# Walking a three-helix minibinder across a recombinase catalytic domain

## The covered surface

The surface under the binder is mostly greasy and helical, with leucines, valines and methionines in its middle and charged residues scattered around its rim. It belongs to a resolvase/invertase-type recombinase catalytic domain-containing protein from Archaea; enzymes of this family cut and rejoin DNA. The binder is a 63-residue minibinder of three helices.

Target sequence: MAKTGGDSVKAVIYARVSVRDEDVNNQINEIKAWAKERGYEIAGVFPDIDVTGASNPLERPKFKNLLSYCHDNNINTILVWDLARFGRSLPESIEALRKLLERGFKVIFTRYNLVADLNDVAGKVMIYTLLMVAELERDFMKMRVEAAKKSGKICHRPPTPIPIDEVKTLLKQGWTLKQIYSYLLGKGYLRYKVKGEERQLSYKQFVYRLNALGIRKKKVRPSG

Starting binder sequence: SLLEELFELIKEFVKSGNSPEALEKFINKVIKLFKKRFGGYDEKKARAMFKKLLKFFDKLLSQ

Folding the sequences together gives this model.
């Protein structure tokens, strides 16, 4: 290229972090350094500090602001640290990525130096593989739960079932999993016999069985 | 986990360039990973998912 300056590719930064401001600034600074080394012009920075949102990632206010800014300024390149910054789950993040790419955006994961772009064969292979993985992961989780029920292998054929409806009720009432575990033990649940000896599910086994059944709807706890 | 192993395979593919040989190696590694992960549960559903995956990659290889 014989010239630089006004010919640089314009991009925006999207960053999402937990509640600590230092983490979002560190993420943004890493992305800015990546962009500088590659000649990108950063036209806007859109930090998002809400890490617990359950909504569609593209419907978050900060992301909507990013999309409006890109539209108004004819920018199609979005820089993010990694795929996890889009959604609370990998399937959600991959779906959000797919929608962005179908709208003509190029998304760059600076952590991996990976470019997602439907106009590029490598980008197509990457994105379609990730989309297939998201579908398979959902189906695999269902198959694993069904197999565990048939075989009892996730929990050694427990003699006492977990009272699933009561667990769900207590979760809705805001109980922690540790509170629910202690409560159920006190009521005589979560006990079984192996070779005549009475045993009880450990807390880790209790949480594992709830996760395998797809019941856990709440973070175990925020980090301290 | 499955997804972490897939990210490593994707990184290897991108580093290797976009040659048909690199893509074929990537596809073979993905197939092996899925067989290891899915082969022990519901064989009928696993075969259907692998069939879709192979059909998709066959289309890409023919381009």
């Amino acid at each position: 290229m014989a010239k630089t300056g006004g010919d640089s590719v314009k991009a925006v930064i999207y960053a999402r972090v937990s509640v600590r401001d230092e983490d979002v600034n560190n993420q943004i600074n890493e992305i800015k350094a990546w962009a500088k080394e590659r000649g990108y012009e950063i036209a806007g920075v859109f930090p998002d500090i809400d890490v617990t949102g359950a909504s569609n990632p593209l419907e978050r206010p900060k992301f909507k602001n990013l999309l409006s800014y890109c539209h108004d300024n004819n920018i199609n390149t979005i820089l993010v640290w990694d795929l996890a910054r889009f959604g609370r789950s990998l399937p959600e993040s991959i779906e959000a990525l797919r929608k962005l790419l179908e709208r003509g955006f190029k998304v760059i994961f600076t952590r991996y130096n990976l470019v997602a772009d439907l106009n590029d064969v490598a980008g197509k292979v990457m994105i379609y593989t990730l989309l297939m993985v998201a579908e398979l992961e959902r189906d695999f989780m269902k198959m694993r739960v069904e197999a565990a029920k048939k075989s009892g292998k996730i929990c050694h054929r427990p003699p006492t079932p977990i009272p699933i409806d009561e667990v769900k009720t207590l979760l809705k009432q805001g109980w922690t999993l540790k509170q629910i575990y202690s409560y159920l033990l006190g009521k005589g649940y979560l006990r079984y016999k192996v070779k005549g000896e009475e045993r009880q599910l450990s807390y880790k086994q209790f949480v594992y069985r709830l996760n395998a059944l797809g019941i856990r709807k709440k973070k175990v706890r925020p980090s301290g | 986990s499955l997804l972490e192993e897939l990210f490593e395979l994707i990184k290897e593919f991108v580093k290797s360039g976009n040659s048909p040989e690199a893509l074929e190696k990537f596809i073979n590694k993905v197939i092996k990973l899925f067989k290891k992960r899915f082969g022990g549960y519901d064989e009928k559903k696993a075969r259907a998912m692998f069939k879709k995956l192979l059909k998709f990659f066959d289309k890409l290889l023919s381009q």

In the starting model, helix 1 of the binder placed Leu3 on the target's Leu90, Phe7 on Leu83, Ile10 on Met126 and Leu130, and Phe13 on Val125. Helix 2 set Phe26 against Val125 and Thr129, Phe34 against Val133 and Leu136, and Phe38 against Phe140. Helix 3 added Met49 on Leu136 and Met143, Leu53 on Met132, and Leu60 on Val125.

All the structures and effects described here were computed; no experiment has checked any of them. Each variant was compared with the parent sequence, meaning the best design up to that point.

## From helix 1 to the far end of helix 3

The first variant combined Phe13→Leu/Tyr41→Met/Leu53→Ala, and the predicted effect was negative. The parent sequence stayed as it was. In it, binder Phe13 (helix 1) met the target's Val125, Tyr41 (the loop before helix 3) met Phe140, and Leu53 (helix 3) met Met132. The variant gave no reliable model of the complex, so its new contacts are unknown. All three swaps trimmed or removed nonpolar bulk, which may have weakened the fit, but their shares cannot be separated.

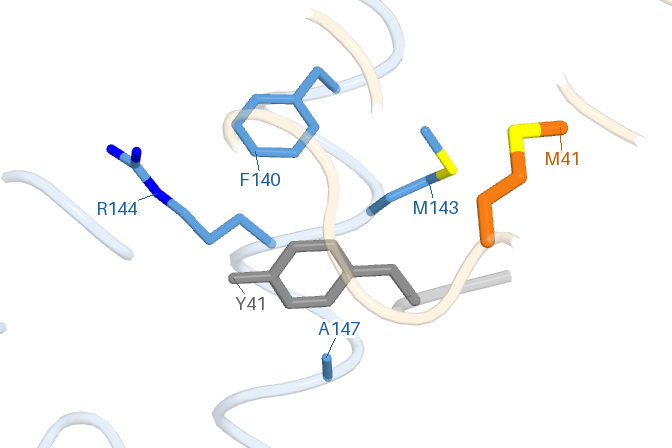
Tyr41→Met on the binder, laid onto the earlier design's pose, with the old side chain in gray, the new one in orange and target residues Phe140, Met143, Arg144 and Ala147 in blue. In every panel, a dashed line is a polar contact in that particular model; some don't hold up in repeat predictions, and the text doesn't count them.

Next came Arg37→Gln/Lys45→Asp/Leu60→Asp, predicted to be harmless, neither better nor worse overall; none of the swaps was carried forward. Residue 37, at the end of helix 2, made no lasting contact with the target before or after. In helix 3, Asp45 lost the contact Lys45 had made with the target's Met143, while residue 60 moved from Val125 to Lys124 as the pose shifted. An acid beside a lysine is a plausible pairing of charges, and may have offset what was lost.

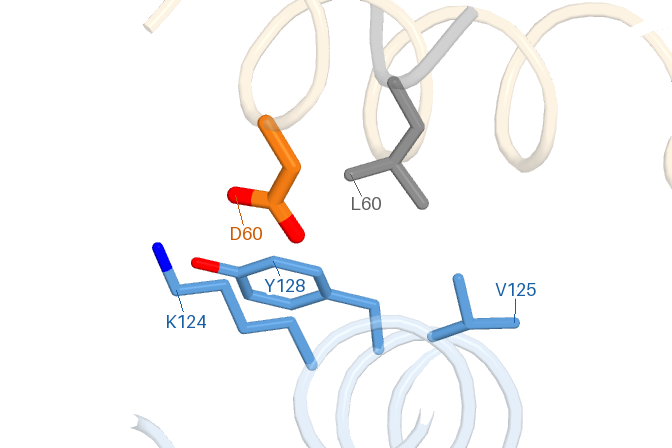
Leu60→Asp on the binder, with the old binder laid onto the new pose, near target residues Lys124, Val125 and Tyr128.

The variant Leu2→Asn/Leu3→Val/Phe38→Leu was predicted to be harmful, and the parent sequence was retained. Leu2 had only grazed the target's Glu137, whereas Leu3 rested on Leu90 and Phe38, on helix 2, on Phe140. No trustworthy pose came out for the variant. Smaller side chains at 3 and 38 would be expected to fill less of the nonpolar surface, though the trio cannot say which swap mattered most.

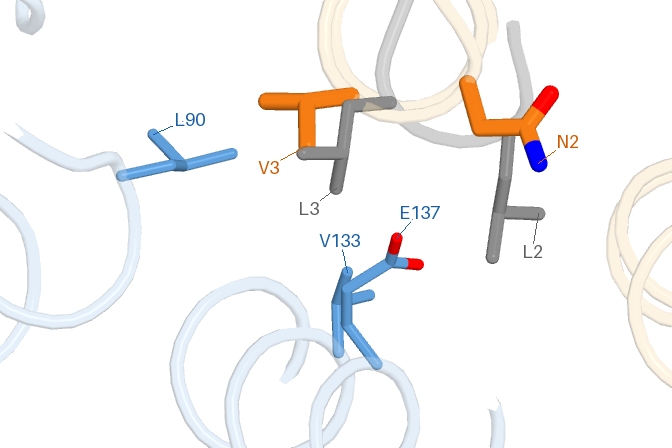
Leu2→Asn and Leu3→Val on the binder, laid onto the earlier design's pose, with target residues Leu90, Val133 and Glu137.

## The rim around Phe140

Phe38→Tyr was tested alone, and the predicted effect was positive; Tyr38 entered the parent sequence. Phe38 had packed on the target's Phe140. Tyr38 kept that contact, added Leu136 and Glu137, and formed a hydrogen bond to Glu137. The neighboring binder residue Arg37 also gained a salt bridge with Glu137. The likely reason is that tyrosine kept the aromatic ring while adding a polar group that could engage the acid.

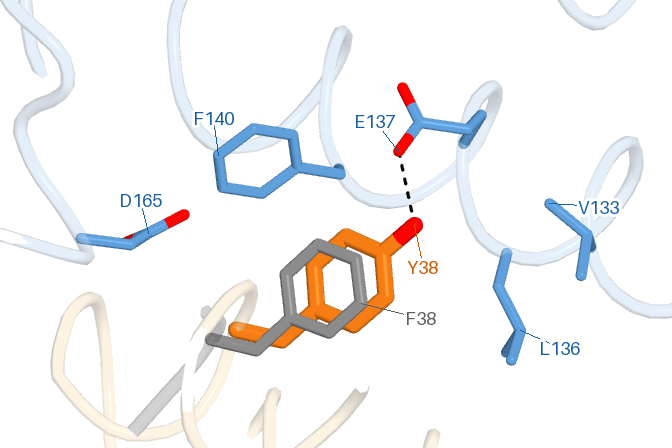
Phe38→Tyr on the binder, with the old binder laid onto the new pose, near target residues Val133, Leu136, Glu137, Phe140 and Asp165.

Three helix 3 swaps followed together, Lys45→Tyr/Phe57→Leu/Leu61→Val. They were predicted to be very helpful, a large gain, and all three were carried forward. Lys45 had touched only Met143 on the target; Tyr45 met Leu136, Asp139 and Met143 and hydrogen-bonded to Asp139. Leu57 settled on Val125 and Tyr128, where Phe57 had merely grazed Thr129, and Val61 lightly touched Val121 and Val125. The pose shifted, bringing binder residues Phe34 and Ala46 onto Phe140 but losing the Arg37 salt bridge. Tyrosine's mix of ring and polar group plausibly suits a site with both greasy and acidic neighbors, but the gain belongs to the set.

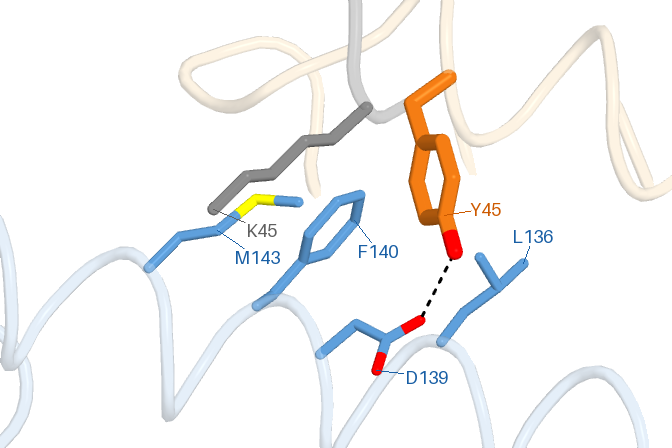
Lys45→Tyr on the binder, with the old binder laid onto the new pose, near target residues Leu136, Asp139, Phe140 and Met143.

With Asp42→Glu/Phe50→Gly, the predicted effect was strongly negative, and neither swap was kept. Asp42, in the loop before helix 3, gave up its contact with the target's Phe140. Phe50, in helix 3, had covered Met132, Val133 and Leu136; Gly50 touched nothing. The pose shifted and Tyr45 lost its hydrogen bond to Asp139. New salt bridges from binder Arg37 to Glu137 and Lys52 to Asp139 did not make up the difference. Glycine has no side chain to cover a nonpolar patch, which probably explains part of the loss.

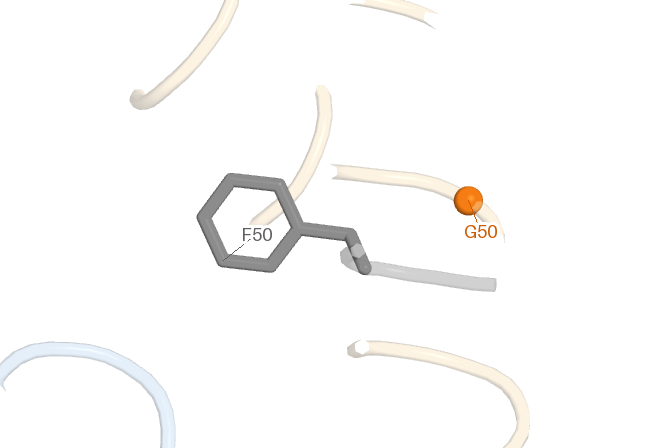
Phe50→Gly on the binder, with the old binder laid onto the new pose.

## The middle of helix 3 and the start of helix 1

Met49→Phe/Leu53→Arg/Leu60→Phe, all on helix 3, was predicted to be very harmful, so the parent sequence stood. Phe49 still covered the target's Met132 and Leu136 and also reached Glu135, and Phe60 kept the contacts Leu60 had made with Lys124 and Tyr128. Arg53 gained a salt bridge with Glu135 but lost Tyr128 and Thr129. A charged side chain may be a poor exchange for leucine in this largely nonpolar spot, although the other two swaps could also have contributed.

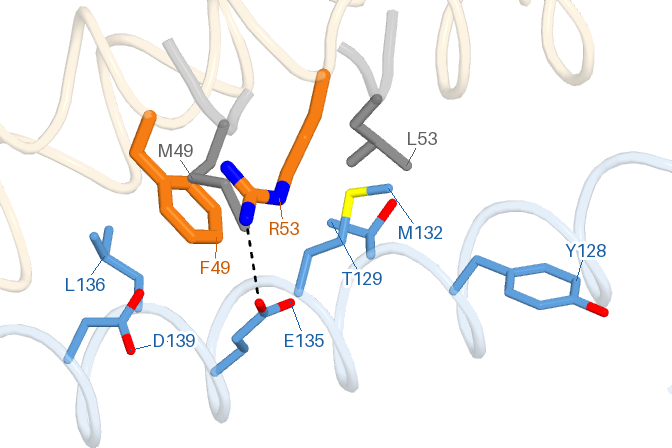
Met49→Phe and Leu53→Arg on the binder, near target residues Tyr128, Thr129, Met132, Glu135, Leu136 and Asp139.

In the variant Leu3→Lys/Arg37→Asn/Met49→Ile, the predicted effect was negative and large; nothing was carried forward. Leu3, near the start of helix 1, now sat among the target's Leu83, Ala84 and Leu90. Met49 covered Met132 and Leu136, and Arg37 had no lasting contact. The model could not place the variant dependably. Putting lysine's charge among nonpolar residues is a reasonable suspect, but not an isolated one.

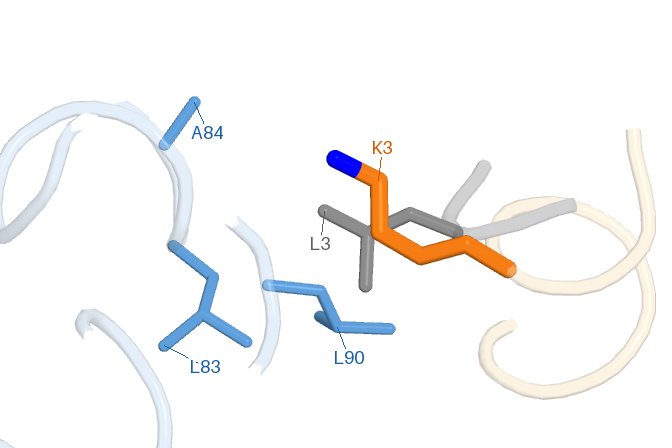
Leu3→Lys on the binder, near target residues Leu83, Ala84 and Leu90.

## The turn after helix 1 and the polar rim

Asn18→Pro, a lone swap in the loop between helices 1 and 2, was predicted to be very harmful and was dropped. Asn18 had only brushed the target's Val121 and Ala122, and the variant's own pose was too uncertain to read. Such light contacts do not explain so large an effect. Proline's rigid ring may have disturbed the turn itself.

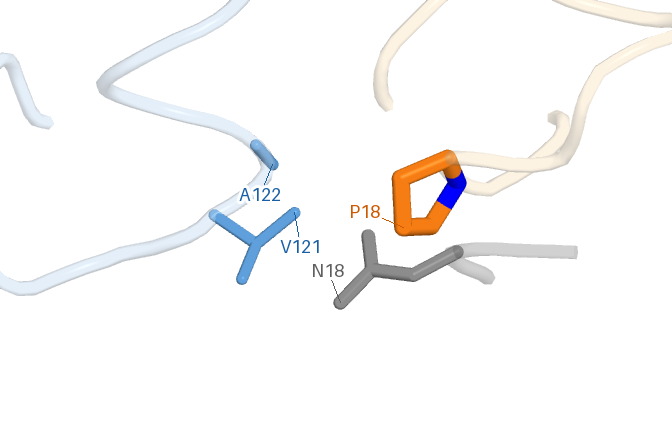
Asn18→Pro on the binder, near target residues Val121 and Ala122.

For Tyr38→Trp/Gln63→Leu, the predicted effect was again strongly negative, and Tyr38 and Gln63 remained. Trp38 packed on the target's Leu136, Glu137 and Phe140, one residue more than Tyr38 had covered, but the hydrogen bond to Glu137 was gone. Leu63, at the tail end, just grazed Lys124. Elsewhere, binder Phe34 lost Phe140. Losing the polar link to Glu137 may have outweighed the extra ring surface, with the share due to residue 63 unknown.

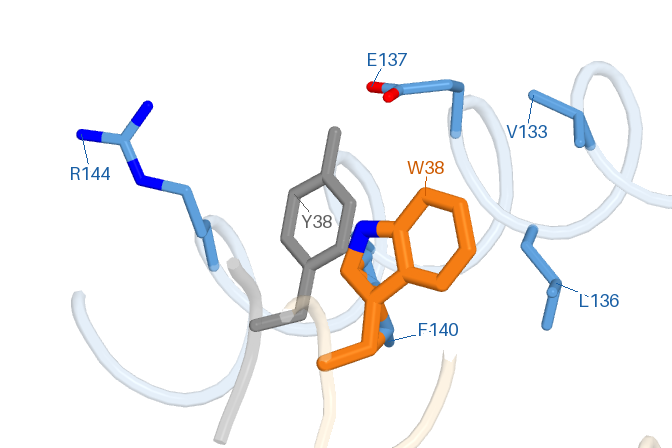
Tyr38→Trp on the binder, near target residues Val133, Leu136, Glu137, Phe140 and Arg144.

Tyr45→Leu/Phe56→Val/Leu57→Ala, another helix 3 set, was predicted to be very harmful, and the parent sequence was unchanged. Leu45 kept the target's Leu136 and Met143 but lost Asp139, hydrogen bond included. Val56 still rested on Tyr128, as Phe56 had, while Ala57 lost both Val125 and Tyr128. The likeliest common thread is lost side-chain size, along with lost polarity at 45; the contacts do not rank the three swaps.

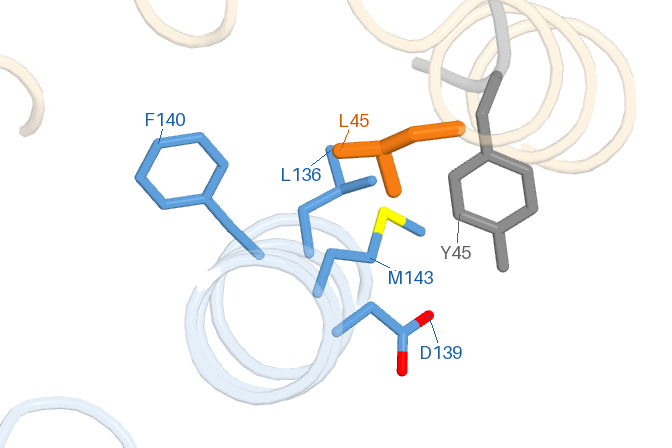
Tyr45→Leu on the binder, near target residues Leu136, Asp139, Phe140 and Met143.

## Helix 1, its turn and the end of helix 3

The variant Phe7→Ile/Phe13→Ile/Leu53→Gln had a strongly negative predicted effect, and all three original residues stayed. Phe7 was central to helix 1's contact, touching the target's Leu83, Phe109, Tyr112, Leu114 and Leu130. Phe13 lay on Val125, and Leu53 on Tyr128, Thr129 and Met132. No dependable pose emerged afterwards. Two aromatic rings were lost and a polar side chain entered a mostly nonpolar site, so poorer nonpolar packing is a fair inference.

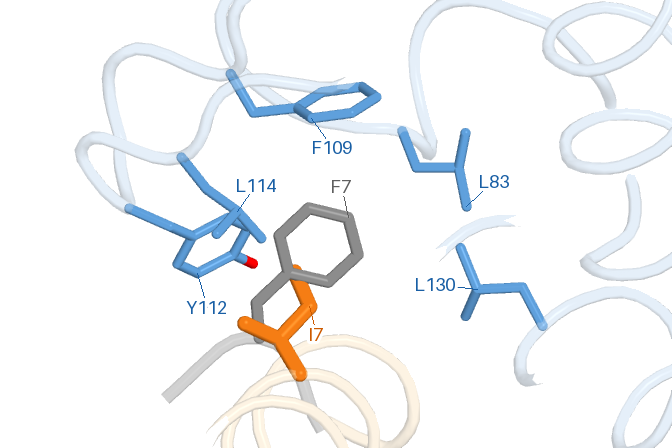
Phe7→Ile on the binder, near target residues Leu83, Phe109, Tyr112, Leu114 and Leu130.

Asn18→Trp, again a single swap in the first turn, was predicted to be very harmful, and Asn18 remained. The residue's light touch on the target's Val121 and Ala122 was all there was to lose, and the variant had no firm pose to show what replaced it. The contacts therefore leave the result unexplained, though tryptophan's bulk may simply not have fitted there.

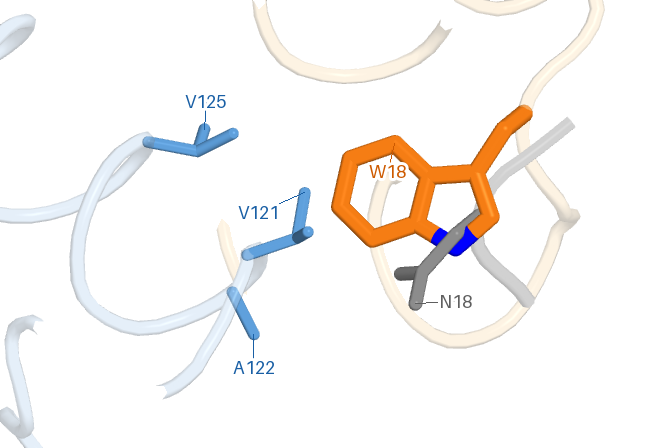
Asn18→Trp on the binder, near target residues Val121, Ala122 and Val125.

Val61→Pro, alone near the end of helix 3, brought a large negative predicted effect, so Val61 was kept. Its faint contacts with the target's Val121 and Val125 vanished. More tellingly, two binder residues farther up the same helix lost contacts as well: Ala46 lost Phe140, and Phe50 lost both Val133 and Leu136. Proline fits poorly inside a helix, so the harm may have come through the binder's shape more than through residue 61's own contacts.

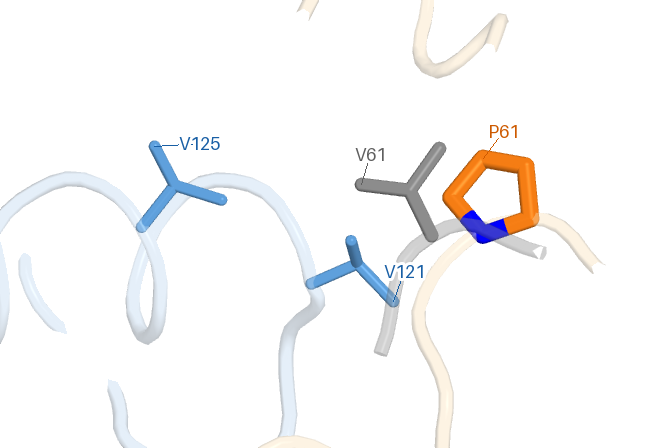
Val61→Pro on the binder, near target residues Val121 and Val125.

## Back along helix 1 and into helix 3

On helix 1, Leu3→Phe/Lys11→Gln was predicted to be harmful, and the parent sequence held. Phe3 met the same target residues as Leu3: Leu83, Ala84 and Leu90. Gln11 packed on Tyr112 and Leu114, which Lys11 had only grazed, and its side chain hydrogen-bonded to the backbone of Tyr112. On contacts alone this looks like an improvement, so they do not explain the result; phenylalanine's larger size at position 3 is one possible cause.

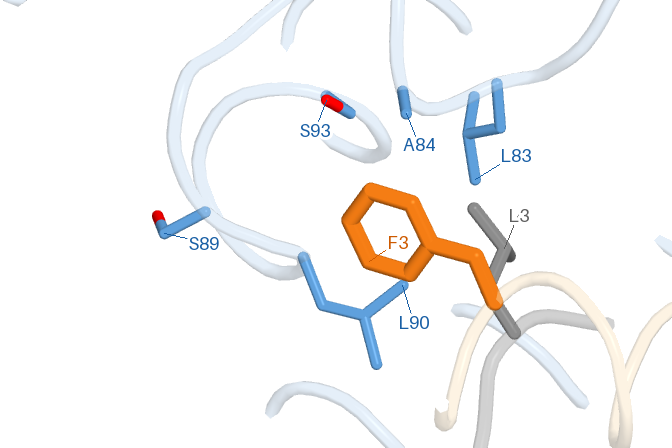
Leu3→Phe on the binder, near target residues Leu83, Ala84, Ser89, Leu90 and Ser93.

Tyr41→Phe/Phe56→Leu was predicted to be very harmful, and neither swap was carried forward. In the loop, residue 41 exchanged the target's Arg144 for Phe140. In helix 3, Leu56 lost the contact Phe56 had made with Tyr128, and on helix 1 binder Phe7 lost Phe109. Replacing a ring with a smaller aliphatic side chain opposite Tyr128 may have hurt, but residue 41 changed at the same time.

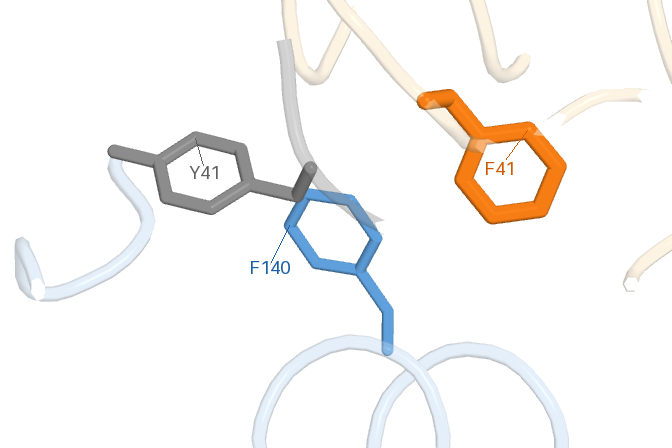
Tyr41→Phe on the binder, with the old binder laid onto the new pose, near target residue Phe140.

With Glu8→Ile/Phe56→Val, the predicted effect was negative and large, and the parent sequence stayed in place. Glu8, on helix 1, lost its slight touch on the target's Tyr112. Val56 no longer reached Tyr128, and binder Phe50 lost Val133. Valine's smaller size at 56 is a plausible contributor; the pairing prevents a firmer claim.

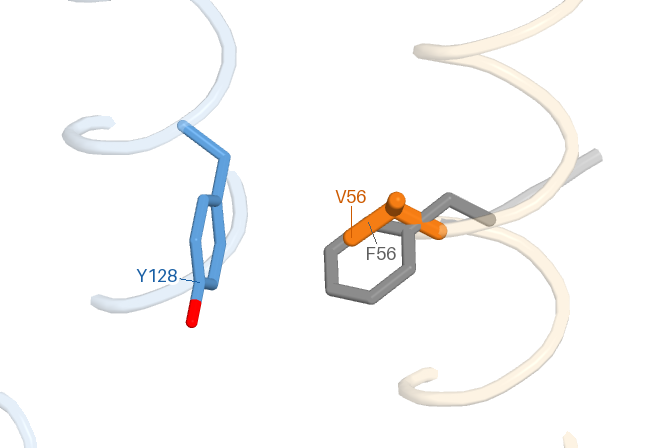
Phe56→Val on the binder, near target residue Tyr128.

Met49→Gln/Leu60→Ile, both on helix 3, had a positive predicted effect, and both swaps joined the parent sequence. Gln49 touched the target's Met132 and Leu136, just as Met49 had, and Ile60 kept Lys124 and Tyr128. With the contact partners unchanged, the modelled interface gives no reason for the gain, nor does it show which swap supplied it.

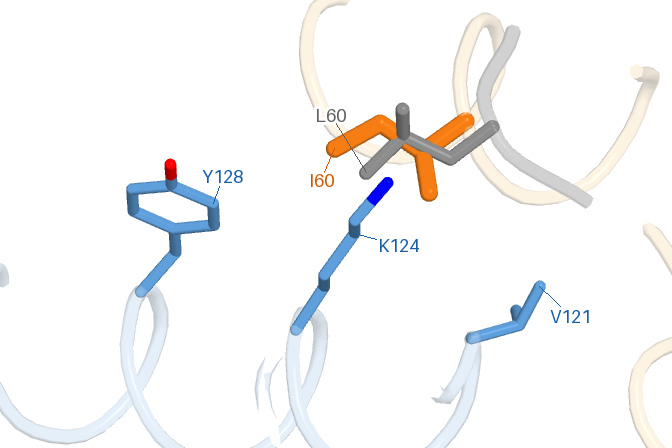
Leu60→Ile on the binder, near target residues Val121, Lys124 and Tyr128.

## The final design

The best design was the one carrying Phe38→Tyr, Lys45→Tyr, Met49→Gln, Phe57→Leu, Leu60→Ile and Leu61→Val. It was predicted to be far better than the starting binder, with a confidently modelled interface.

Final binder sequence: SLLEELFELIKEFVKSGNSPEALEKFINKVIKLFKKRYGGYDEKYARAQFKKLLKFLDKIVSQ

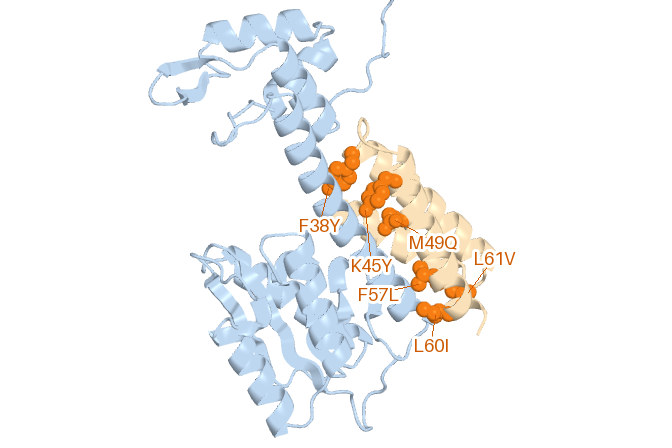
The whole final complex, with the target in pale blue, the binder in pale orange, and the side chains that differ from the start shown as orange spheres.

## What this target wants from a binder

The predictions favor a broad nonpolar face with a few well-placed polar groups at its rim. On helix 1, Leu3 and Phe7 cover the target's Leu83 and Leu90 region, and Phe13 covers Val125. Valine, lysine and phenylalanine at 3, isoleucine at 7, and leucine or isoleucine at 13 all appeared in harmful variants, though always alongside other swaps.

On helix 3, the safest choices are large nonpolar residues: Phe50 over Met132, Val133 and Leu136, Leu53 over Met132 and its neighbors, and Phe56 by Tyr128. Smaller, polar or charged replacements there came only in harmful combinations. Position 60 looks more tolerant, and glutamine at 49 was acceptable beside Ile60; neither effect was isolated.

At the rim, tyrosine at 38 has the clearest support, since it was helpful on its own, packing on Phe140 and hydrogen-bonding to Glu137. Tyrosine at 45, near Asp139 and Met143, is also favored, but only as part of a set. Tyr41 is best left alone, on weaker evidence.

Finally, the binder's own shape matters. Proline or tryptophan at 18, and proline at 61, were each predicted to be very harmful alone despite the faint contacts there. The predictions favor keeping Asn18 in the turn and an unbroken helix 3, and they advise against judging a swap by its contacts alone.